# Reshaping a minibinder against a YbjN domain protein

The target, a YbjN domain-containing protein from Butyricicoccus: MLSREKLEAYLEKEDIEYHLDEEDPDRILVVFQTKALSNVSLDITILNSRTVLFLSRLPLSVPPEHRAAVCEYITRVNYGVVLGGFEMNLDEGDVNYKIVGALGRENEIDREAFCRLLYLGNSMLDKYAPGILAILYGGKTAAEAYQSFTKSNN

The starting minibinder, 93 residues long: MYAEIVEALIEEIEDEGDPEQAERARELRNELGLAFAGGIMAVFPQAVQNNPELQKDFEIVAEAFRTGDEDKAEEVRATMKRIIKKLVELRQQ

Predicted complex (target, then binder):
């Protein structure tokens, strides 16, 4: 059964430090150091008895002049993504990887499934955030930044 | 592994008595980690093109990570620190 206490127990088995949000105890806050990033914030939110949200935040903000290109880049990336997806707050420049778990009537997520979702955002940010830098600092178009990940080149 | 190395090198810059440069590098720590993880040579072609020492330095680091040559670990870390200092300098232009 989906519960905050169950998810806390899973995090504790992974030896992961976490905090509960002061205003919403169903919102669990984790900070990861990934392979490439020092401080990826992950929010795990129980939205209701059948819905859990994993939101992984890129610790970089996209300046206004690059938001359109980054938006196109993540759109290109998302077309090939099976689980979750990138999103951007166009007004603030925040980029996130979002996963929504819709549970059946059993309202269950086992530890193995939880851990898969727990770490997926880290992997996706590590893999695709370099293309965002290519746009911000490298003078690349969204299409050029995306080409380094296309299967046709390999 | 790159994020961890970048944090350690920033602490070294601070300990060497340049706390302003260390703070500037800390503001860029995620960009630096992403650059070392394999994005820099594809991401900043003009920066490397305009700065031939930077291109050489990145090639040294990239080769060392590909081969895992422990005999060059001290040279690689010194090279990464040099890259960090240069990228911080270029960001302020």
């Amino acid at each position: 059964m989906l519960s905050r206490e169950k998810l806390e127990a899973y995090l504790e088995k992974e030896d992961i430090e976490y905090h509960l949000d002061e205003e919403d105890p169903d919102r669990i806050l984790v900070v990861f150091q990934t392979k490439a990033l020092s401080n990826v914030s992950l929010d795990i939110t129980i939205l209701n008895s059948r819905t859990v949200l994993f939101l992984s935040r890129l610790p970089l903000s996209v300046p206004p002049e690059h938001r359109a290109a980054v938006c196109e880049y993540i759109t290109r990336v998302n077309y090939g993504v099976v689980l979750g997806g990138f999103e951007m707050n166009l007004d603030e420049g925040d980029v996130n990887y979002k996963i929504v778990g819709a549970l059946g009537r059993e309202n269950e997520i086992d530890r193995e499934a939880f851990c898969r979702l727990l770490y997926l955002g880290n992997s996706m940010l590590d893999k695709y955030a370099p293309g965002i830098l290519a746009i911000l600092y490298g003078g690349k178009t969204a299409a050029e930044a995306y080409q380094s990940f296309t299967k046709s080149n390999n | 592994m790159y994020a961890e190395i970048v944090e350690a090198l920033i602490e070294e810059i601070e300990d060497e008595g340049d706390p302003e440069q260390a703070e500037r590098a800390r503001e860029l720590r995620n960009e630096l980690g992403l650059a070392f993880a394999g994005g820099i040579m594809a991401v900043f072609p003009q920066a490397v093109q305009n700065n031939p020492e930077l291109q050489k330095d990145f090639e040294i680091v990239a080769e060392a990570f590909r081969t895992g040559d422990e005999d060059k670990a001290e040279e690689v870390r010194a090279t990464m620190k040099r890259i960090i200092k240069k990228l911080v300098e270029l960001r302020q232009q």

The binder's first helix meets a target loop running from Gln33 to Asn39. Its second helix touches that loop, target Pro59 and a target helix bearing Ala129, Pro130 and Leu133. All structures and binding effects here are computed, not measured, and may be mistaken.

Each variant makes replacements in the reference, the best binder so far, and is compared with it.

## E31L/R91M

Problem: Should E31L/R91M be avoided?

Solution: No, predicted binding rises greatly, and this becomes the reference. Binder Glu31 only grazes the target and Arg91 has no steady contact, whereas Leu31 and Met91 both rest against target Tyr137. Binder Ala42 also reaches target Phe149. Covering the tyrosine ring plausibly helps, though neither replacement can take the credit alone.

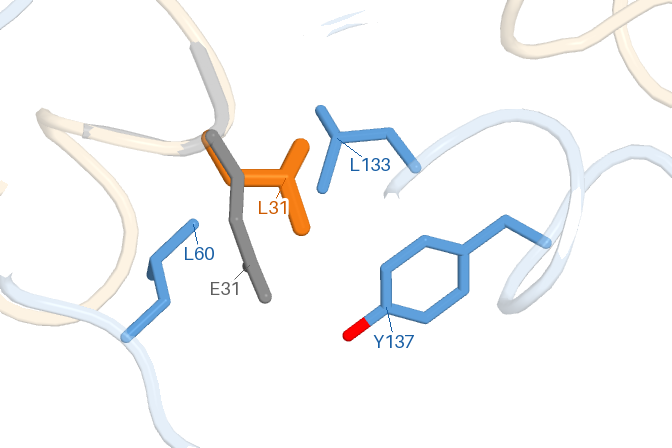
E31L beside target Leu60, Leu133 and Tyr137, with the old side chain gray, the new one orange and target residues blue. Throughout, dashed lines are the polar contacts of just the one model drawn; the text follows the consensus of the predictions, so the two can differ.

## N30D/A42M

Problem: How does N30D/A42M alter the way the binder recognises the target?

Solution: Predicted recognition worsens sharply, with no reliable placement of the binder. In the reference, its Asn30 hydrogen-bonds to target Ser38 and Asn39, and its Ala42 touches target Phe149. Aspartate lacks asparagine's side-chain hydrogen-bond donor and methionine needs more room than alanine, so either could be responsible.

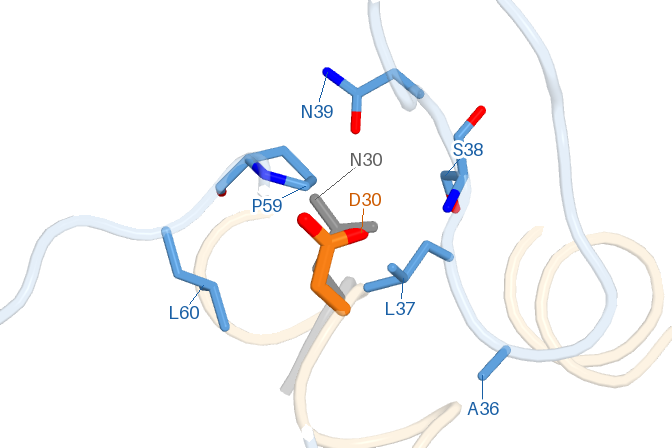
N30D laid onto the earlier pose, near target Leu37, Ser38, Asn39 and Pro59.

## L34A/V43I

Problem: With L34A/V43I, does the binder become less sticky toward the target?

Solution: Yes, far less sticky in the model. Binder Leu34 nestles among target Leu37, Ala129, Pro130 and Leu133, but alanine reaches only Pro130. Binder residue 43 also trades target Leu133 for Pro130. An underfilled hydrophobic patch is a likely cause, although the replacements are not separated.

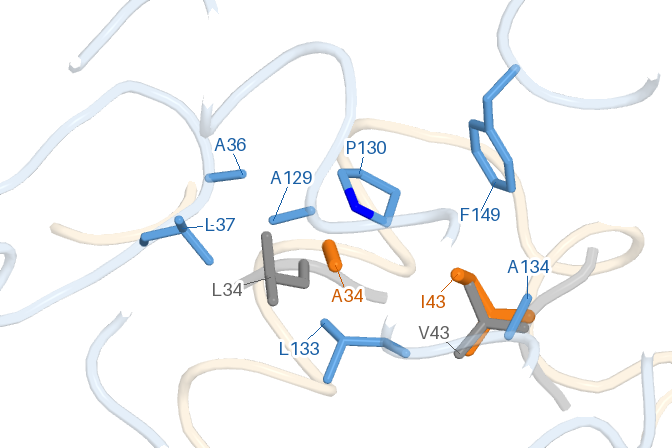
L34A and V43I near target Leu37, Ala129, Pro130 and Leu133.

## A3K/R29E

Problem: In which direction does A3K/R29E move binding?

Solution: Steeply downward, by prediction, and no trustworthy pose emerges. Binder Ala3 sits snugly against target Gln33, Ala36 and Leu37, with a backbone hydrogen bond to target Lys35, while binder Arg29 leans on target Ser38. Lysine may crowd the first spot, and the charge reversal may disturb the second.

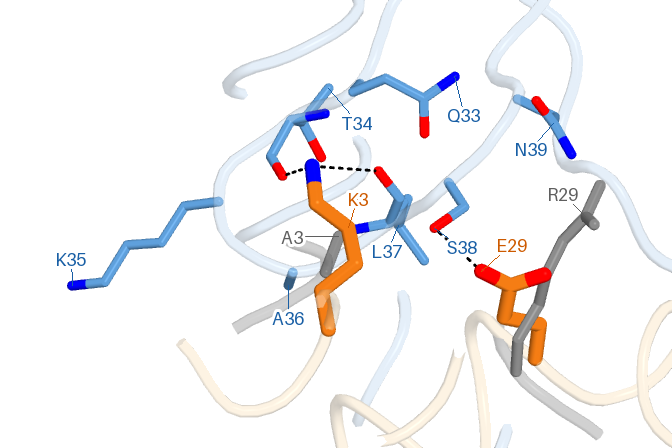
A3K and R29E along the target loop from Gln33 to Asn39.

## V43W

Problem: Is binding lower or higher after V43W?

Solution: It is predicted to be lower. Valine in this binder loop contacts target Leu133, whereas tryptophan only brushes target Tyr137 and Gly138. Binder Ala42 loses target Phe149 as well. The large ring appears not to fit where valine sits.

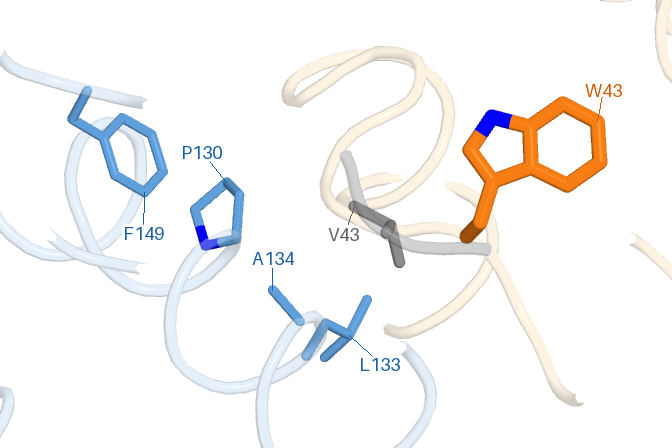
V43W near target Pro130, Leu133, Ala134 and Phe149.

## F44D/M91R

Problem: Is F44D/M91R expected to keep, gain or lose binding?

Solution: It is expected to gain, and becomes the reference. Binder Phe44 lies against target Tyr137; Asp44 instead forms a backbone-to-backbone hydrogen bond with it. The restored Arg91 touches that tyrosine, as methionine does. Binder Met41 reaches target Ser148, and binder Ala42 leaves target Phe149 to replace binder Val43 on target Leu133. A resettled loop may explain the gain, since the new bond does not use aspartate's side chain.

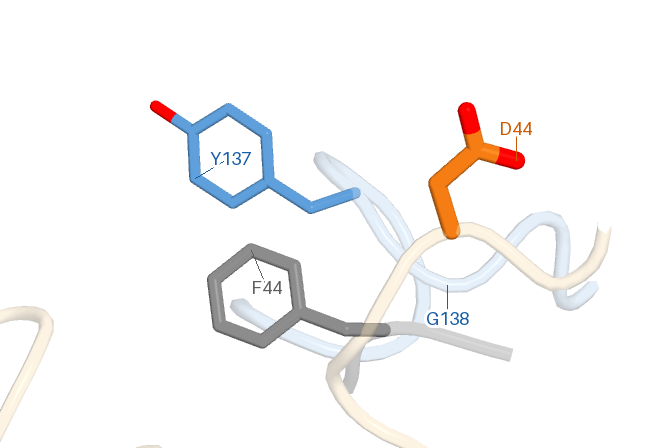
F44D beside target Tyr137 and Gly138, with the old binder laid onto the new pose.

## V6I/L31E/F65E

Problem: Should V6I/L31E/F65E be avoided?

Solution: No, computed binding improves, and all three carry forward. Binder Glu65 forms a salt bridge with target Lys35, where phenylalanine has no steady contact. Binder Glu31 keeps leucine's contacts with target Leu133 and Tyr137, adds target Leu60 and hydrogen-bonds to the tyrosine. Binder residue 6 makes no lasting contact either way. The new polar pairings may account for the gain, but their shares are unknown.

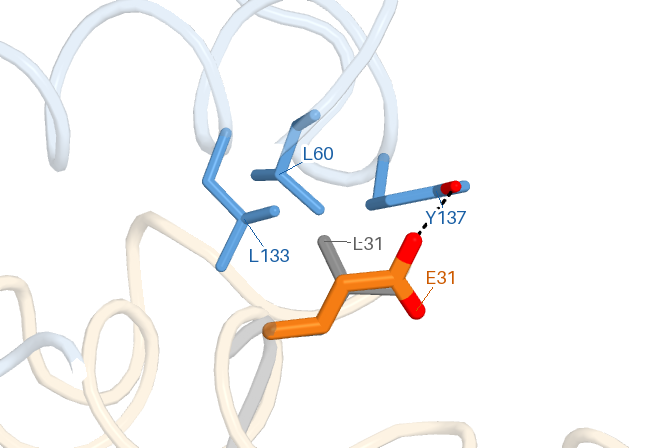
L31E among target Leu60, Leu133 and Tyr137.

## R91W

Problem: How does R91W alter recognition of the target?

Solution: Predicted recognition improves, making this the reference. Both arginine and tryptophan, in the binder's last helix, lie against target Tyr137, but tryptophan's broad aromatic face probably covers it better. The gain comes even though binder Glu31 loses its hydrogen bond to that tyrosine and binder Pro45 eases away from target Gly138.

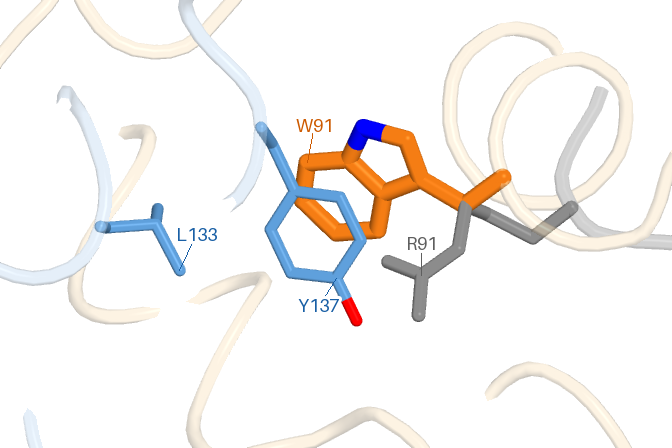
R91W near target Leu133 and Tyr137.

## A3I/L34F

Problem: Does A3I/L34F make the binder less sticky?

Solution: Yes, much less so in the prediction, and the binder takes a different pose. Its Ile3 loses alanine's hold on target Gln33, Lys35 and Leu37, while its Phe34 leaves leucine's patch for target Leu120. Both replacements add bulk at close contacts, which may force the move.

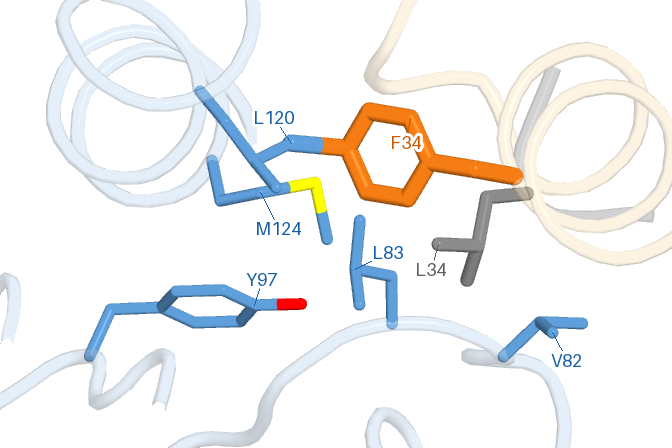
L34F near target Val82, Leu83, Tyr97, Leu120 and Met124, with the old binder laid onto the new pose.

## I6L/A42M/W91R

Problem: Which way does binding shift with I6L/A42M/W91R?

Solution: Far downward, according to the model. Binder Met42 keeps target Leu133 and adds Pro130, Arg91 still touches target Tyr137, and residue 6 stays out of steady contact. However, binder Asn30 loses a hydrogen bond to target Ser38. Giving up the helpful tryptophan probably contributes; the other two replacements cannot be judged separately.

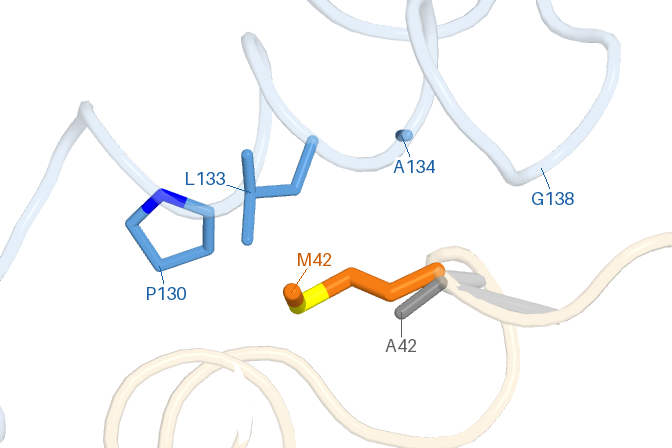
A42M near target Pro130, Leu133, Ala134 and Gly138.

## P45L

Problem: Is binding lower or higher after P45L?

Solution: Lower, the calculation suggests. Both proline and leucine, in the binder's third helix, merely skim target Gly138. Yet the preceding loop rearranges: despite some new contacts, binder Asp44 loses its backbone bond to target Tyr137, and binder Ala42 leaves target Leu133. Proline's rigidity may hold this loop in shape.

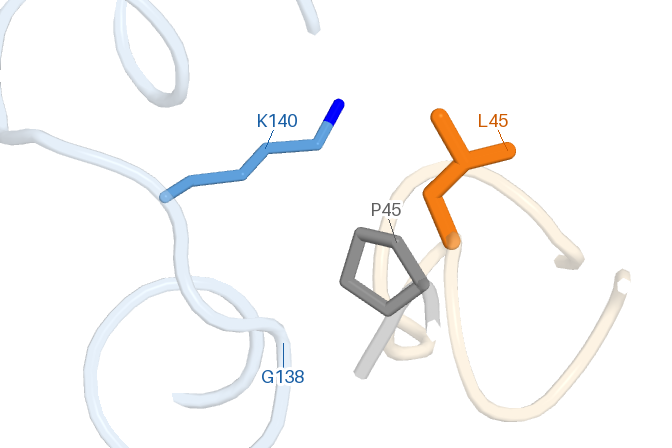
P45L beside target Gly138 and Lys140.

## E4G/E7S

Problem: Should we expect E4G/E7S to keep, gain or lose binding?

Solution: A heavy loss is expected, with no dependable pose. Both binder glutamates touch target Gln33 only lightly, and Glu7 also grazes target Ser38, so lost contacts explain little. Glycine and serine favor helices less than glutamate does and may loosen the binder's first helix.

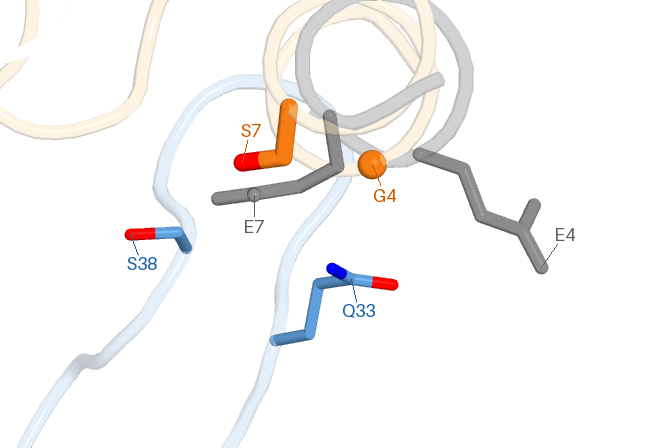
E4G and E7S laid onto the earlier pose, near target Gln33 and Ser38.

## L34I

Problem: Should L34I be avoided?

Solution: Yes, predicted binding drops severely, and the binder cannot be placed with confidence. Isoleucine matches leucine in size and greasiness but branches closer to the backbone. The patch formed by target Leu37, Ala129, Pro130 and Leu133 therefore seems to select for shape.

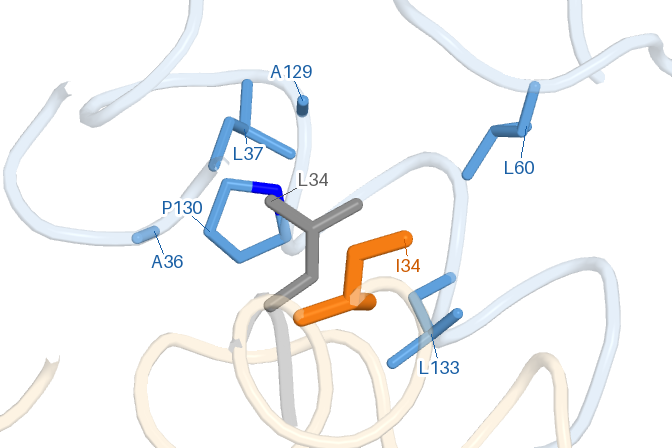
L34I laid onto the earlier pose, near target Leu37, Ala129, Pro130 and Leu133.

## N30I/M41Y/A42M

Problem: What does N30I/M41Y/A42M do to recognition?

Solution: Modelled recognition becomes far worse, leaving no credible pose. Isoleucine cannot supply binder Asn30's side-chain hydrogen bonds to target Ser38 and Asn39. Tyrosine replaces the flexible Met41 lying against target Ala134, Lys140 and Ser148, and methionine enlarges the Ala42 resting on target Leu133. Any of these could contribute.

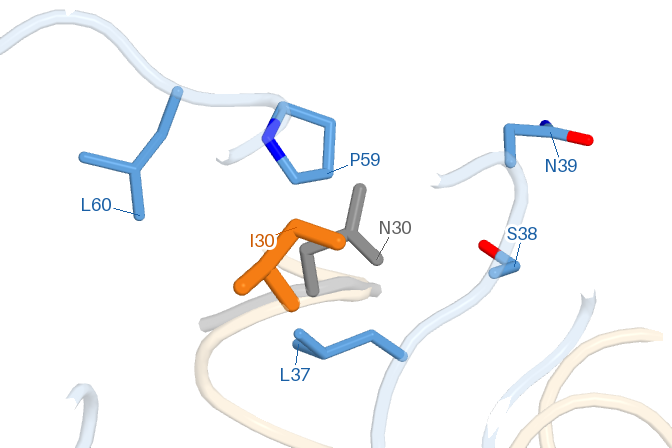
N30I near target Leu37, Ser38, Asn39 and Pro59.

## E31F

Problem: With E31F, does the binder lose stickiness?

Solution: Yes, it is predicted to lose a great deal. Phenylalanine touches the same target residues as glutamate, namely Leu60, Leu133 and Tyr137, though binder Met41 loses target Lys140. The contacts do not explain so large a drop; perhaps the rigid ring fits less well than glutamate or leucine.

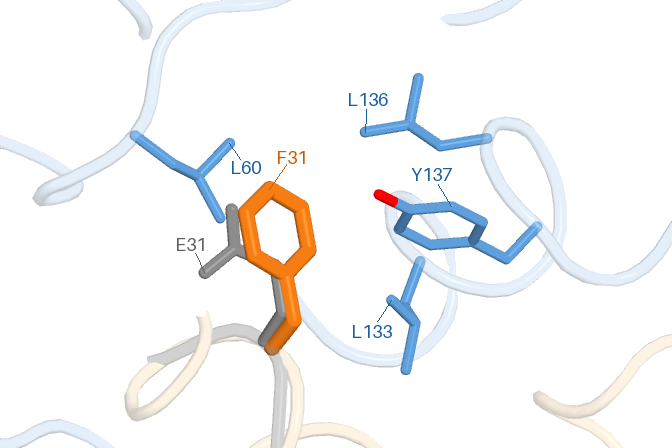
E31F among target Leu60, Leu133, Leu136 and Tyr137.

## E7M/R29K

Problem: In which direction does E7M/R29K move binding?

Solution: Computed binding falls a long way. Binder Arg29 hydrogen-bonds to target Ser38 and Glu7 brushes it, but neither Lys29 nor Met7 holds a steady contact. Binder Asn30 also loses hydrogen bonds to target Ser38 and Asn39. Keeping a positive charge at position 29 does not preserve this network, although Met7 may be the cause.

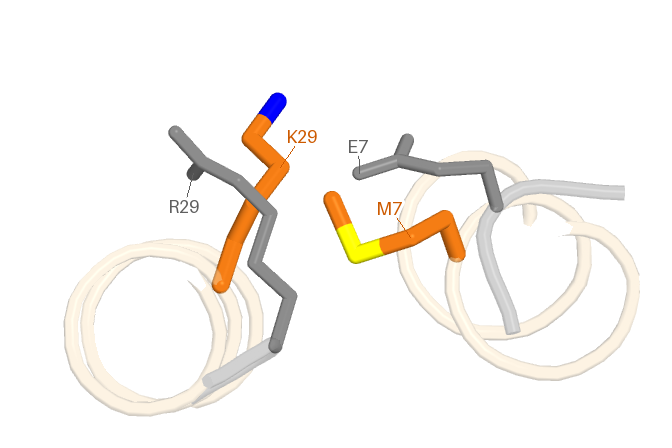
E7M and R29K, with the old binder laid onto the new pose and no target residues drawn.

## E4L

Problem: Is binding lower or higher after E4L?

Solution: Much lower, by prediction. Leucine, like glutamate, scarcely meets target Gln33. Elsewhere, binder Arg29 stops leaning on target Ser38, and binder Asn30 loses hydrogen bonds to target Ser38 and Asn39. The effect looks indirect, and the local contacts do not reveal its cause.

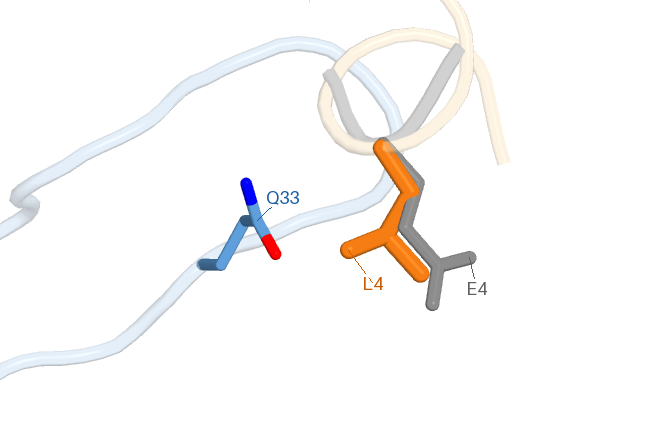
E4L beside target Gln33.

## What this target wants

The best design is the reference established by R91W: MYAEIIEALIEEIEDEGDPEQAERARELRNELGLAFAGGIMAVDPQAVQNNPELQKDFEIVAEAERTGDEDKAEEVRATMKRIIKKLVELWQQ

It differs from the start by V6I/F44D/F65E/R91W, and has a confidently modelled interface and far better predicted binding.

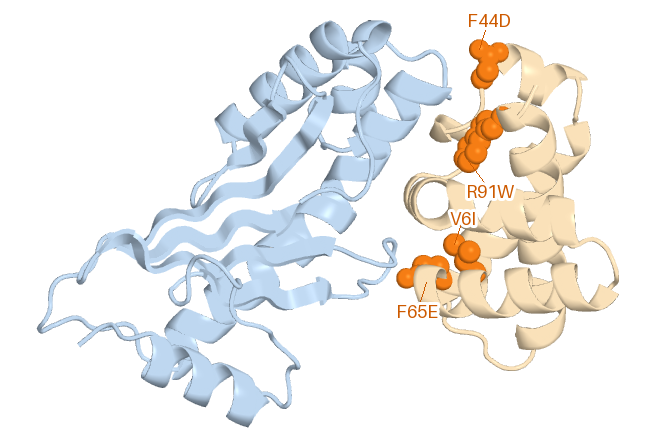
The final complex, with the target pale blue, the binder pale orange and side chains that differ from the start as orange spheres.

Along the target's Gln33 to Asn39 loop, the predictions favor backbone hydrogen bonds from binder Tyr2 and a small Ala3, hydrogen-bonding side chains at binder Arg29 and Asn30, and an acidic Glu65 facing target Lys35. Several of these preferences rest on combined replacements.

Around the target helix, they favor leucine at binder position 34 for the hydrophobic patch, with a broad aromatic Trp91 and a flexible Glu31 against target Tyr137. The binder's Met41, small Ala42 and Asp44 backbone complete the contact, probably supported by Pro45.

The predictions disfavor isoleucine at binder position 34, phenylalanine at 31, tryptophan at 43 and leucine at 4 or 45. Methionine at 42 appears only in losing variants, though never alone. Added hydrophobic bulk is thus no general route to better predicted binding, and even lightly touching residues such as binder Glu4 can matter.